# Editing a nanobody against an XRE-family DNA-binding domain

The starting design is a nanobody modelled against the helix-turn-helix domain of an XRE-family transcriptional regulator from Bacteroidota.

Target: MDKKELQIAISKRIIQLREEKNISQSELGALCNMDKSNMSRIESGKTSPSIFTLYTIATKLEVDFSELFRFLEKSSENSTQ

Starting nanobody: QVQLQESGGGLVQAGGSLRLSCAASGTIIIGRAMGWYRQAPGKEREFVATITGDDFIGYADSVKGRFTISRDNAKNTVYLQMNSLKPEDTAVYYCAVRLRSLINPRRTIRYWGQGTQVTVSS

Predicted complex (target, then binder):
């Protein structure tokens, strides 16, 4: 998995978890003390959020930090080339 | 049955203040996430302010510094103090509570109030 694919996978996972909690993008941004444009960029998959930013997002969504990376369990199967 | 009733809306001149109330019944608000949302004519409902079950507070950028959310657990009520009101704040304001699903605790169900009209004249 390259950098862009990882950024997109993280962004999709954040959106999924947020929607399960019935939290809007702007509400999550406010909970994380981020302006609207910053949260929008994270969810677009076009940026690499810091580890602390991801920890904050997981904390405000009330999910374990590891839940943000659950998609990696499937991508590890393609290790040869 | 969870019910939310907003009150305190009305007509106010720009620069003025209003205090909205949201009285809850059918659930207690202690430990629950509560929020205020608004919908102007022809627009989608948008987030205004939230207070989490552990009392962390967040605001939409457009209202930061002007609006204050609070709760009174003894009265089972959440408030929105709106200062320095602008015509752009004109909307129906809705209160909401999020409750965890008993089937899947990671999911929530959101219950809405009926709304209260706020009109800010220039």
């Amino acid at each position: 998995m390259d950098k862009k694919e990882l950024q997109i996978a993280i962004s999709k996972r954040i959106i999924q978890l947020r929607e399960e909690k019935n939290i809007s993008q702007s509400e999550l941004g406010a909970l994380c003390n981020m302006d609207k444009s910053n949260m929008s960029r994270i969810e677009s998959g076009k940026t690499s959020p810091s580890i602390f930013t991801l920890y904050t997002i997981a904390t405000k969504l009330e999910v374990d930090f590891s839940e943000l990376f659950r998609f990696l369990e499937k991508s590890s199967e393609n290790s040869t080339q | 049955q969870v019910q939310l009733q907003e009150s305190g809306g009305g007509l106010v001149q720009a620069g003025g203040s209003l205090r909205l109330s949201c009285a809850a019944s059918g659930t207690i608000i202690i430990g629950r996430a509560m929020g205020w949302y608004r919908q102007a004519p022809g627009k989608e409902r948008e987030f205004v302010a939230t207070i989490t079950g552990d009392d962390f507070i967040g605001y939409a950028d457009s209202v930061k510094g002007r609006f204050t959310i609070s709760r009174d657990n003894a009265k089972n009520t959440v408030y929105l103090q709106m200062n320095s009101l602008k015509p752009e704040d004109t909307a129906v304001y809705y209160c909401a509570v999020r409750l965890r699903s008993l089937i899947n605790p990671r999911r929530t169900i959101r219950y809405w109030g009926q709304g209260t009209q706020v009109t800010v004249s220039s």

The nanobody's CDR3 lies along target residues Glu20 to Ile23, while its CDR2 reaches the target's Leu31 and Lys60. Between them, the target's Glu27 hydrogen-bonds to the binder's Tyr37 and Thr50 and forms a salt bridge with its Arg98. Numbering is sequential along each chain and follows no antibody scheme.

Every structure and binding effect here is computed, and none has been measured. Each candidate edits the best design so far, the incumbent, and is compared with it. Edited residues always belong to the binder, and the contact partners named for them belong to the target.

## 1. Arg106Ser

Q: Arg106 in CDR3 forms a salt bridge with Glu20 and a backbone hydrogen bond to Lys21, but sits near the like-charged Arg13 and Arg70. What does serine do?

A: It is predicted to destabilize the complex. Only the bond to Lys21 survives, suggesting that the salt bridge outweighs the repulsion.

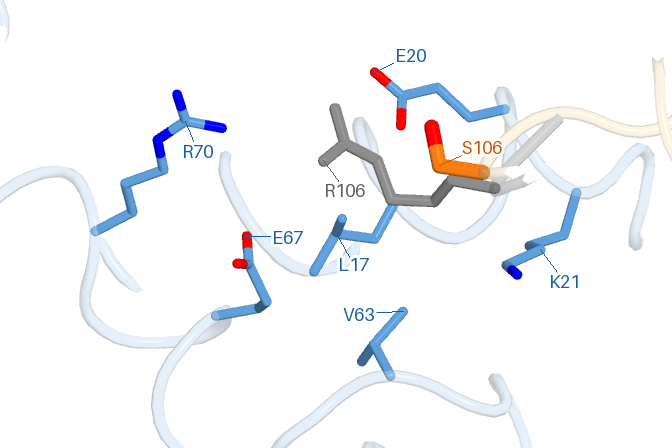
Arg106Ser near Glu20, Lys21 and Arg70, with the old side chain gray, the new one orange and target residues blue. In every panel, a dashed line is a polar contact in that particular model; a bond that most other predictions lack is treated as absent in the text.

## 2. Asp54Arg

Q: Asp54 in CDR2 has no consistent contact with the target. What follows from reversing its charge?

A: The edit is predicted to stabilize the complex greatly, giving a new incumbent. Arg54 rests against Glu62 and hydrogen-bonds to it through its backbone. The binder's Thr52 now reaches Leu31 and Glu62, and its Phe56 trades Leu31 for Thr59. Removing a negative charge near Glu62 probably lets the loop settle.

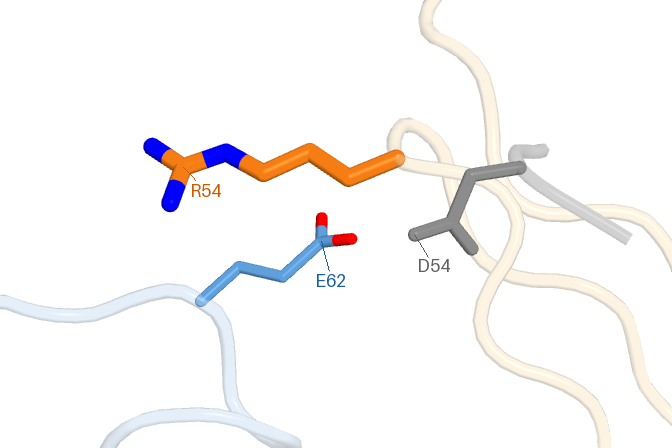
Asp54Arg beside the target's Glu62.

## 3. Asp55Tyr and Ile109Tyr

Q: Asp55 in CDR2 grazes Glu62, and Ile109 in CDR3 grazes Asn22. How do tyrosines fare?

A: Strong destabilization is predicted. Tyr55 makes no lasting contact and Tyr109 remains peripheral. These small changes explain neither the size of the loss nor which edit causes it.

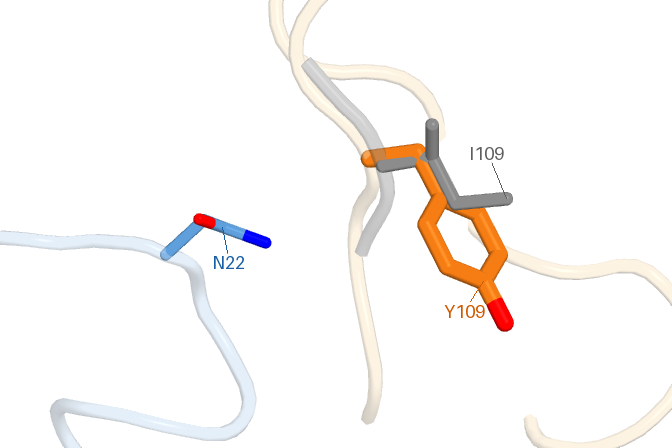
Ile109Tyr beside the target's Asn22.

## 4. Thr52Tyr and Arg106Phe

Q: Thr52 in CDR2 leans on Leu31 and hydrogen-bonds to Glu62, while Arg106 pairs with Glu20. What if both become aromatic?

A: The pair is predicted to destabilize the complex severely, and no reliable binding arrangement emerges. Tyrosine may crowd position 52, and phenylalanine cannot form a salt bridge, so either could be responsible.

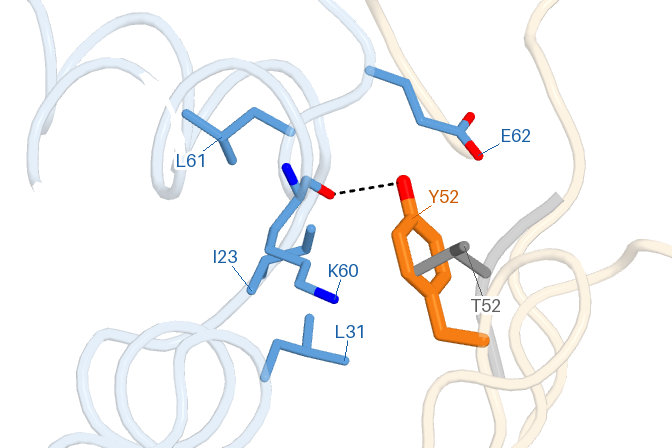
Thr52Tyr among the target's Leu31, Lys60 and Glu62.

## 5. Tyr59Val

Q: Tyr59 in CDR2 only brushes Ala30. What does a smaller side chain change?

A: Predicted stability is about the same, and the incumbent stays. Valine brushes Ala30 too, so the ring seems to contribute little.

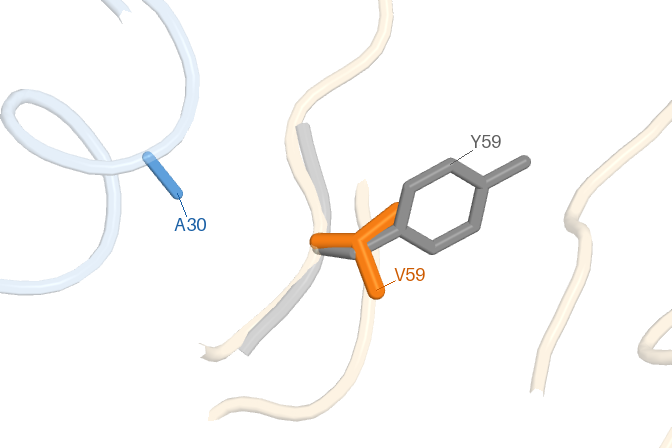
Tyr59Val beside the target's Ala30.

## 6. Asp55Asn and Ile57Pro

Q: In CDR2, Asp55 lightly touches Glu62, and Ile57 skims Ala30 and Leu31. What about asparagine and proline?

A: Together they are predicted to destabilize the complex. Asn55 has no regular partner and Pro57 skims only Leu31. The binder's Thr52 and Gly53 gain contacts with Glu62 while Phe56 loses its own, perhaps because proline reshapes the loop, though neither edit is tested alone.

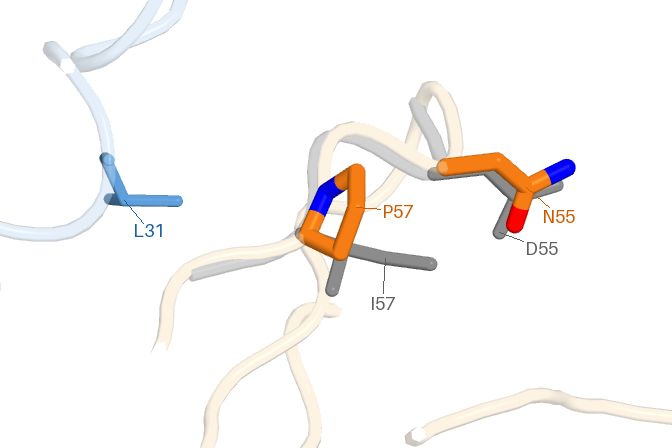
Ile57Pro and Asp55Asn, with the target's Leu31.

## 7. Thr52Ile and Arg98Gly

Q: Thr52 contacts Leu31 and Glu62. Arg98 in CDR3 lies against Asn22 and Ile23, hydrogen-bonds to the Lys21 backbone and pairs with Glu27. What happens with isoleucine and glycine?

A: A large destabilization is predicted, with no trustworthy placement of the nanobody. Losing threonine's hydroxyl, arginine's whole side chain, or both could account for it.

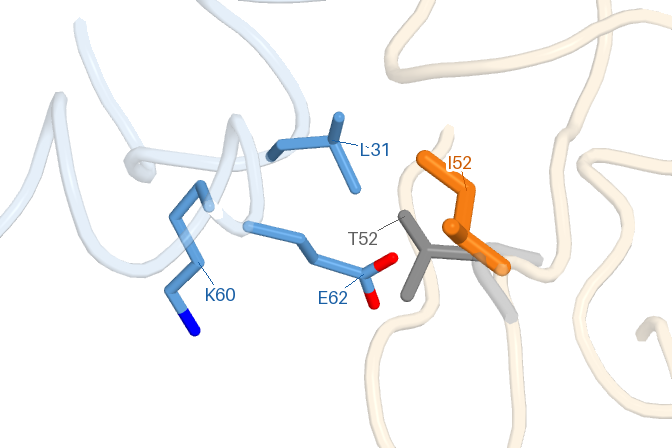
Thr52Ile laid onto the incumbent's pose, near Leu31, Lys60 and Glu62.

## 8. Arg110Val

Q: Arg110 in CDR3 rests on Asn22 and hydrogen-bonds to its backbone and side chain. How does valine compare?

A: Predicted stability hardly moves, so arginine stays. Valine keeps the packing, and the binder's Arg98 and Thr108 gain hydrogen bonds to Asn22, which may compensate for those lost.

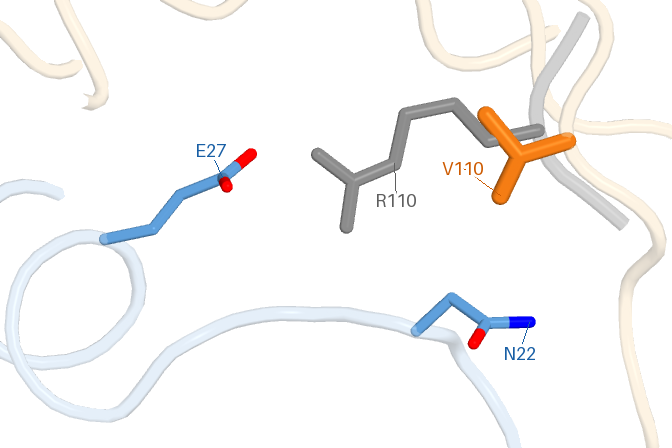
Arg110Val near the target's Asn22 and Glu27.

## 9. Ile57Thr and Thr108Leu

Q: Ile57 skims Ala30 and Leu31. Thr108 in CDR3 shares a backbone hydrogen bond with Glu20, rests on Lys21 and hydrogen-bonds to that residue's backbone. What do these swaps bring?

A: They are predicted to stabilize the complex, and both join the incumbent. Thr57 remains marginal. Leu108 loses the hydroxyl's bond but keeps the other contacts, and its backbone bonds to Asn22. Leucine may suit the hydrocarbon stem of Lys21, although the credit cannot be divided.

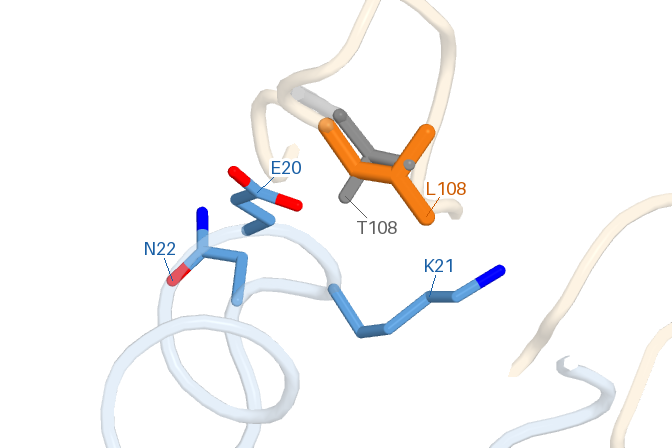
Thr108Leu against the target's Glu20, Lys21 and Asn22.

## 10. Arg98Ile and Leu108Ile

Q: Arg98 and Leu108 together cover Glu20 through Ile23 with packing and hydrogen bonds. How does isoleucine do at both?

A: This candidate is predicted to destabilize the complex sharply. Each isoleucine retains only Asn22, and the binder's Arg107 leaves Glu20. Shorter reach at 98 or branching near the backbone at 108 may loosen CDR3.

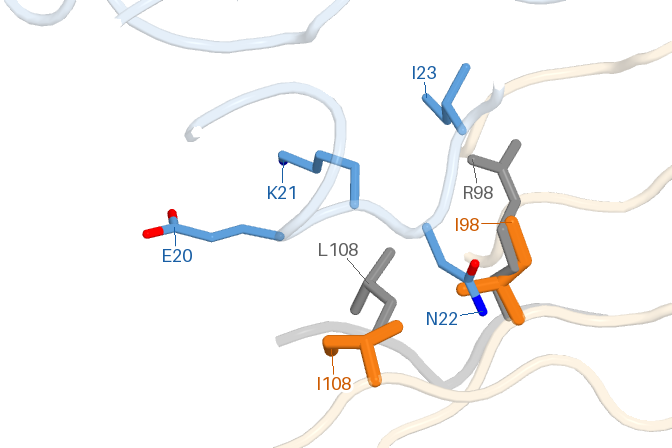
Arg98Ile and Leu108Ile along target residues Glu20 to Ile23.

## 11. Gly58Trp and Ile109Glu

Q: Gly58 in CDR2 just meets Ala30 and Leu31, and Ile109 just meets Asn22. What do added bulk and charge do?

A: The prediction is severe destabilization, without a dependable bound structure. Tryptophan may not fit against the target helix, and glutamate may disturb CDR3.

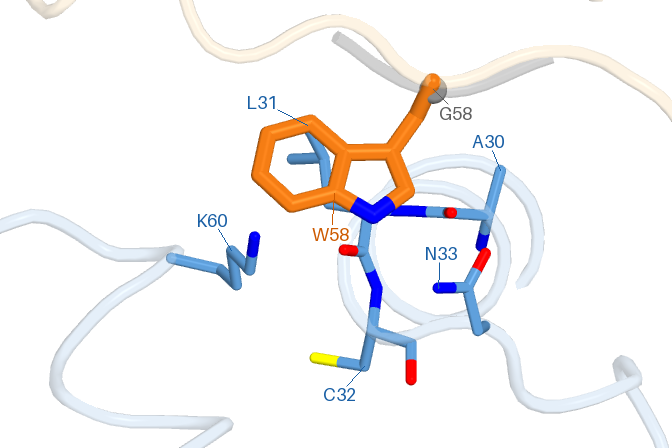
Gly58Trp laid onto the incumbent's pose, near Ala30, Leu31 and Asn33.

## 12. Gly53Ser and Gly58Ala

Q: Gly53 in CDR2 grazes Glu62, while Gly58 grazes Ala30 and Leu31. What about small side chains here?

A: They are predicted to destabilize the complex. Ser53 stays peripheral, while Ala58 packs against Ala30 and Leu31. Extra contact evidently does not guarantee a gain, and the loop may need a glycine's conformational freedom at either site.

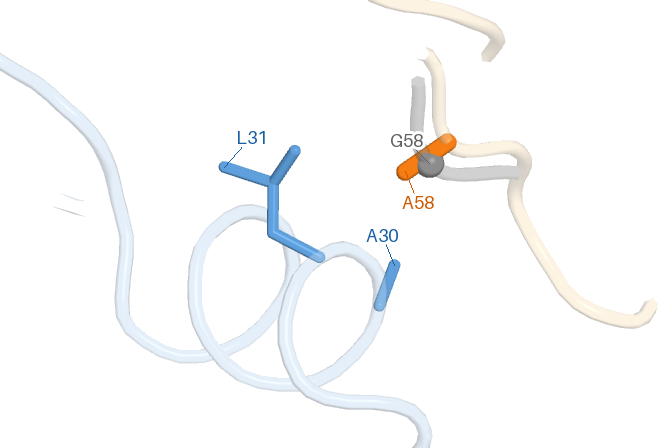
Gly58Ala against the target's Ala30 and Leu31.

## 13. Thr57Asp and Leu108Thr

Q: Thr57 skims Ala30 and Leu31, and Leu108 runs along Glu20 to Asn22. What if 57 turns acidic and 108 reverts?

A: Destabilization is predicted. Thr108 regains its bond to the Lys21 backbone, Asp57 remains marginal, and the binder's Phe56 loses Glu62. This fits an advantage for leucine, but a charge near Leu31 could also be costly.

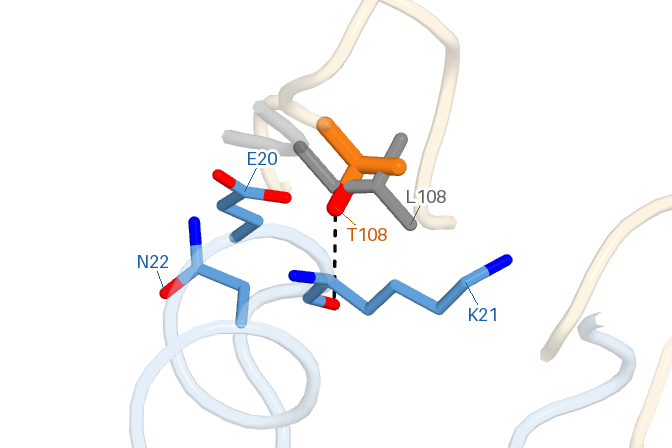
Leu108Thr beside the target's Glu20, Lys21 and Asn22.

## 14. Phe56Tyr and Arg107Ile

Q: Phe56 in CDR2 lies across Thr59, Lys60 and Glu62, and Arg107 in CDR3 leans on Glu20. How do tyrosine and isoleucine compare?

A: Predicted stability is essentially level, and neither edit is kept. Tyr56 retains Thr59 and Lys60 but not Glu62. Ile107 still leans on Glu20, suggesting that this contact needs no charge.

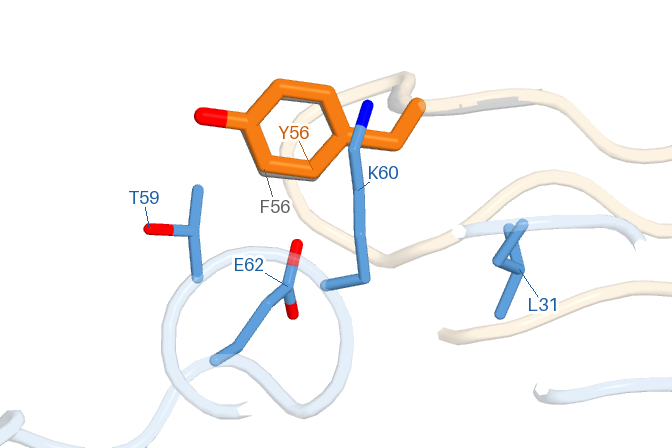
Phe56Tyr near the target's Thr59, Lys60 and Glu62.

## 15. Phe56Leu

Q: What if leucine replaces the Phe56 ring over Thr59, Lys60 and Glu62?

A: It is predicted to destabilize the complex. Leu56 reaches only Lys60, and the binder's Arg98 loses its bond to Lys21. A broad, flat ring probably covers this patch better.

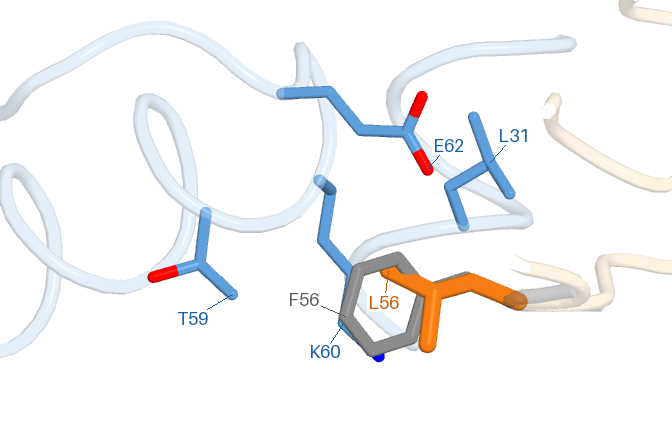
Phe56Leu near the target's Thr59, Lys60 and Glu62.

## 16. Phe56Tyr

Q: With Phe56 again spanning Thr59, Lys60 and Glu62, what does tyrosine do alone?

A: No appreciable change in stability is predicted, so phenylalanine remains. Tyr56 covers Thr59 and Lys60, supporting a preference for a ring. Set beside candidate 14, this also suggests that Arg107Ile is roughly neutral.

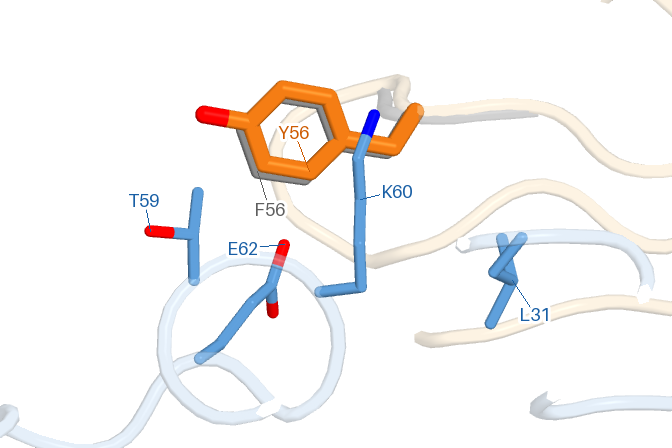
Phe56Tyr alone, near the target's Thr59, Lys60 and Glu62.

## 17. Thr52Arg

Q: Thr52 packs against Leu31 and hydrogen-bonds to Glu62. What does arginine do in its place?

A: It is predicted to destabilize the complex greatly. Arg52 forms a salt bridge with Glu62 and bonds to the Lys60 backbone, but gives up Leu31. The binder's Arg54 loses Glu62 and its Phe56 loses Thr59. The long side chain seems to displace its neighbors, consistent with the poor showing of the candidates carrying tyrosine or isoleucine here.

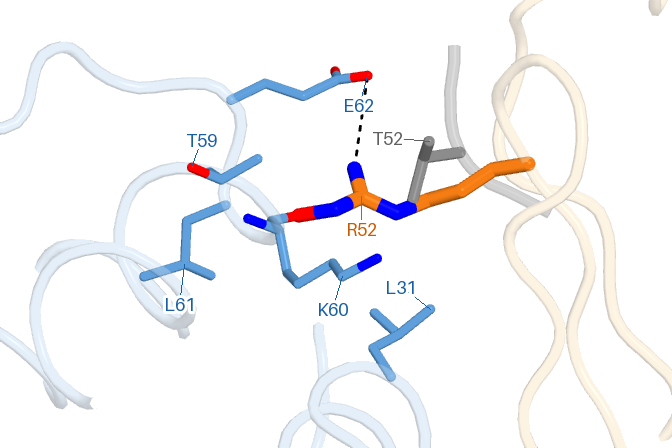
Thr52Arg among the target's Leu31, Lys60 and Glu62.

## What this target wants

The best design is candidate 9, carrying Asp54Arg, Ile57Thr and Thr108Leu. Its interface is modelled with confidence, and the complex is predicted to be far more stable than at the start.

Final nanobody: QVQLQESGGGLVQAGGSLRLSCAASGTIIIGRAMGWYRQAPGKEREFVATITGRDFTGYADSVKGRFTISRDNAKNTVYLQMNSLKPEDTAVYYCAVRLRSLINPRRLIRYWGQGTQVTVSS

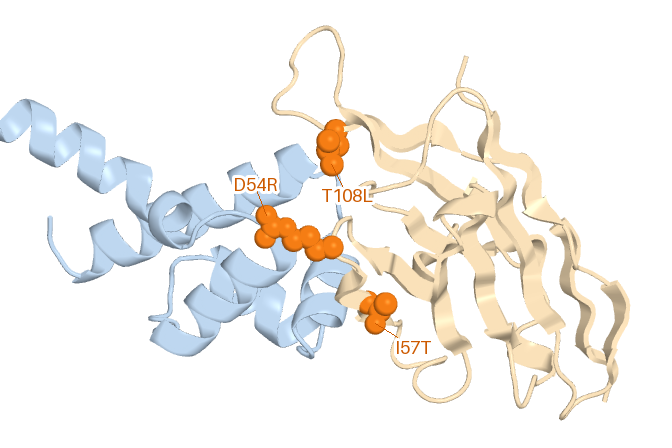
The final complex, with the target pale blue, the binder pale orange and changed side chains as orange spheres.

Around the target's Leu31, Thr59, Lys60 and Glu62, the predictions favor a CDR2 with a compact, polar threonine at 52, arginine rather than aspartate at 54, and an aromatic ring at 56.

Along the target's Glu20 to Ile23, they favor a CDR3 that keeps Arg106 and its backbone hydrogen bonds. Arg98 and Leu108, the latter alongside Thr57, also look preferable, though only paired edits support them. The binder's unedited Tyr37, Phe47 and Thr50 cover the target's Glu27, Ala30 and Leu31. Binder positions 59, 107 and 110 appear to tolerate the smaller hydrophobic residues tried.

The predictions argue against enlarging Thr52 and, less certainly, against replacing the CDR2 glycines, putting proline at 57, or changing Asp55 and Ile109. Above all, they discourage adding a contact that dislodges the ones around it.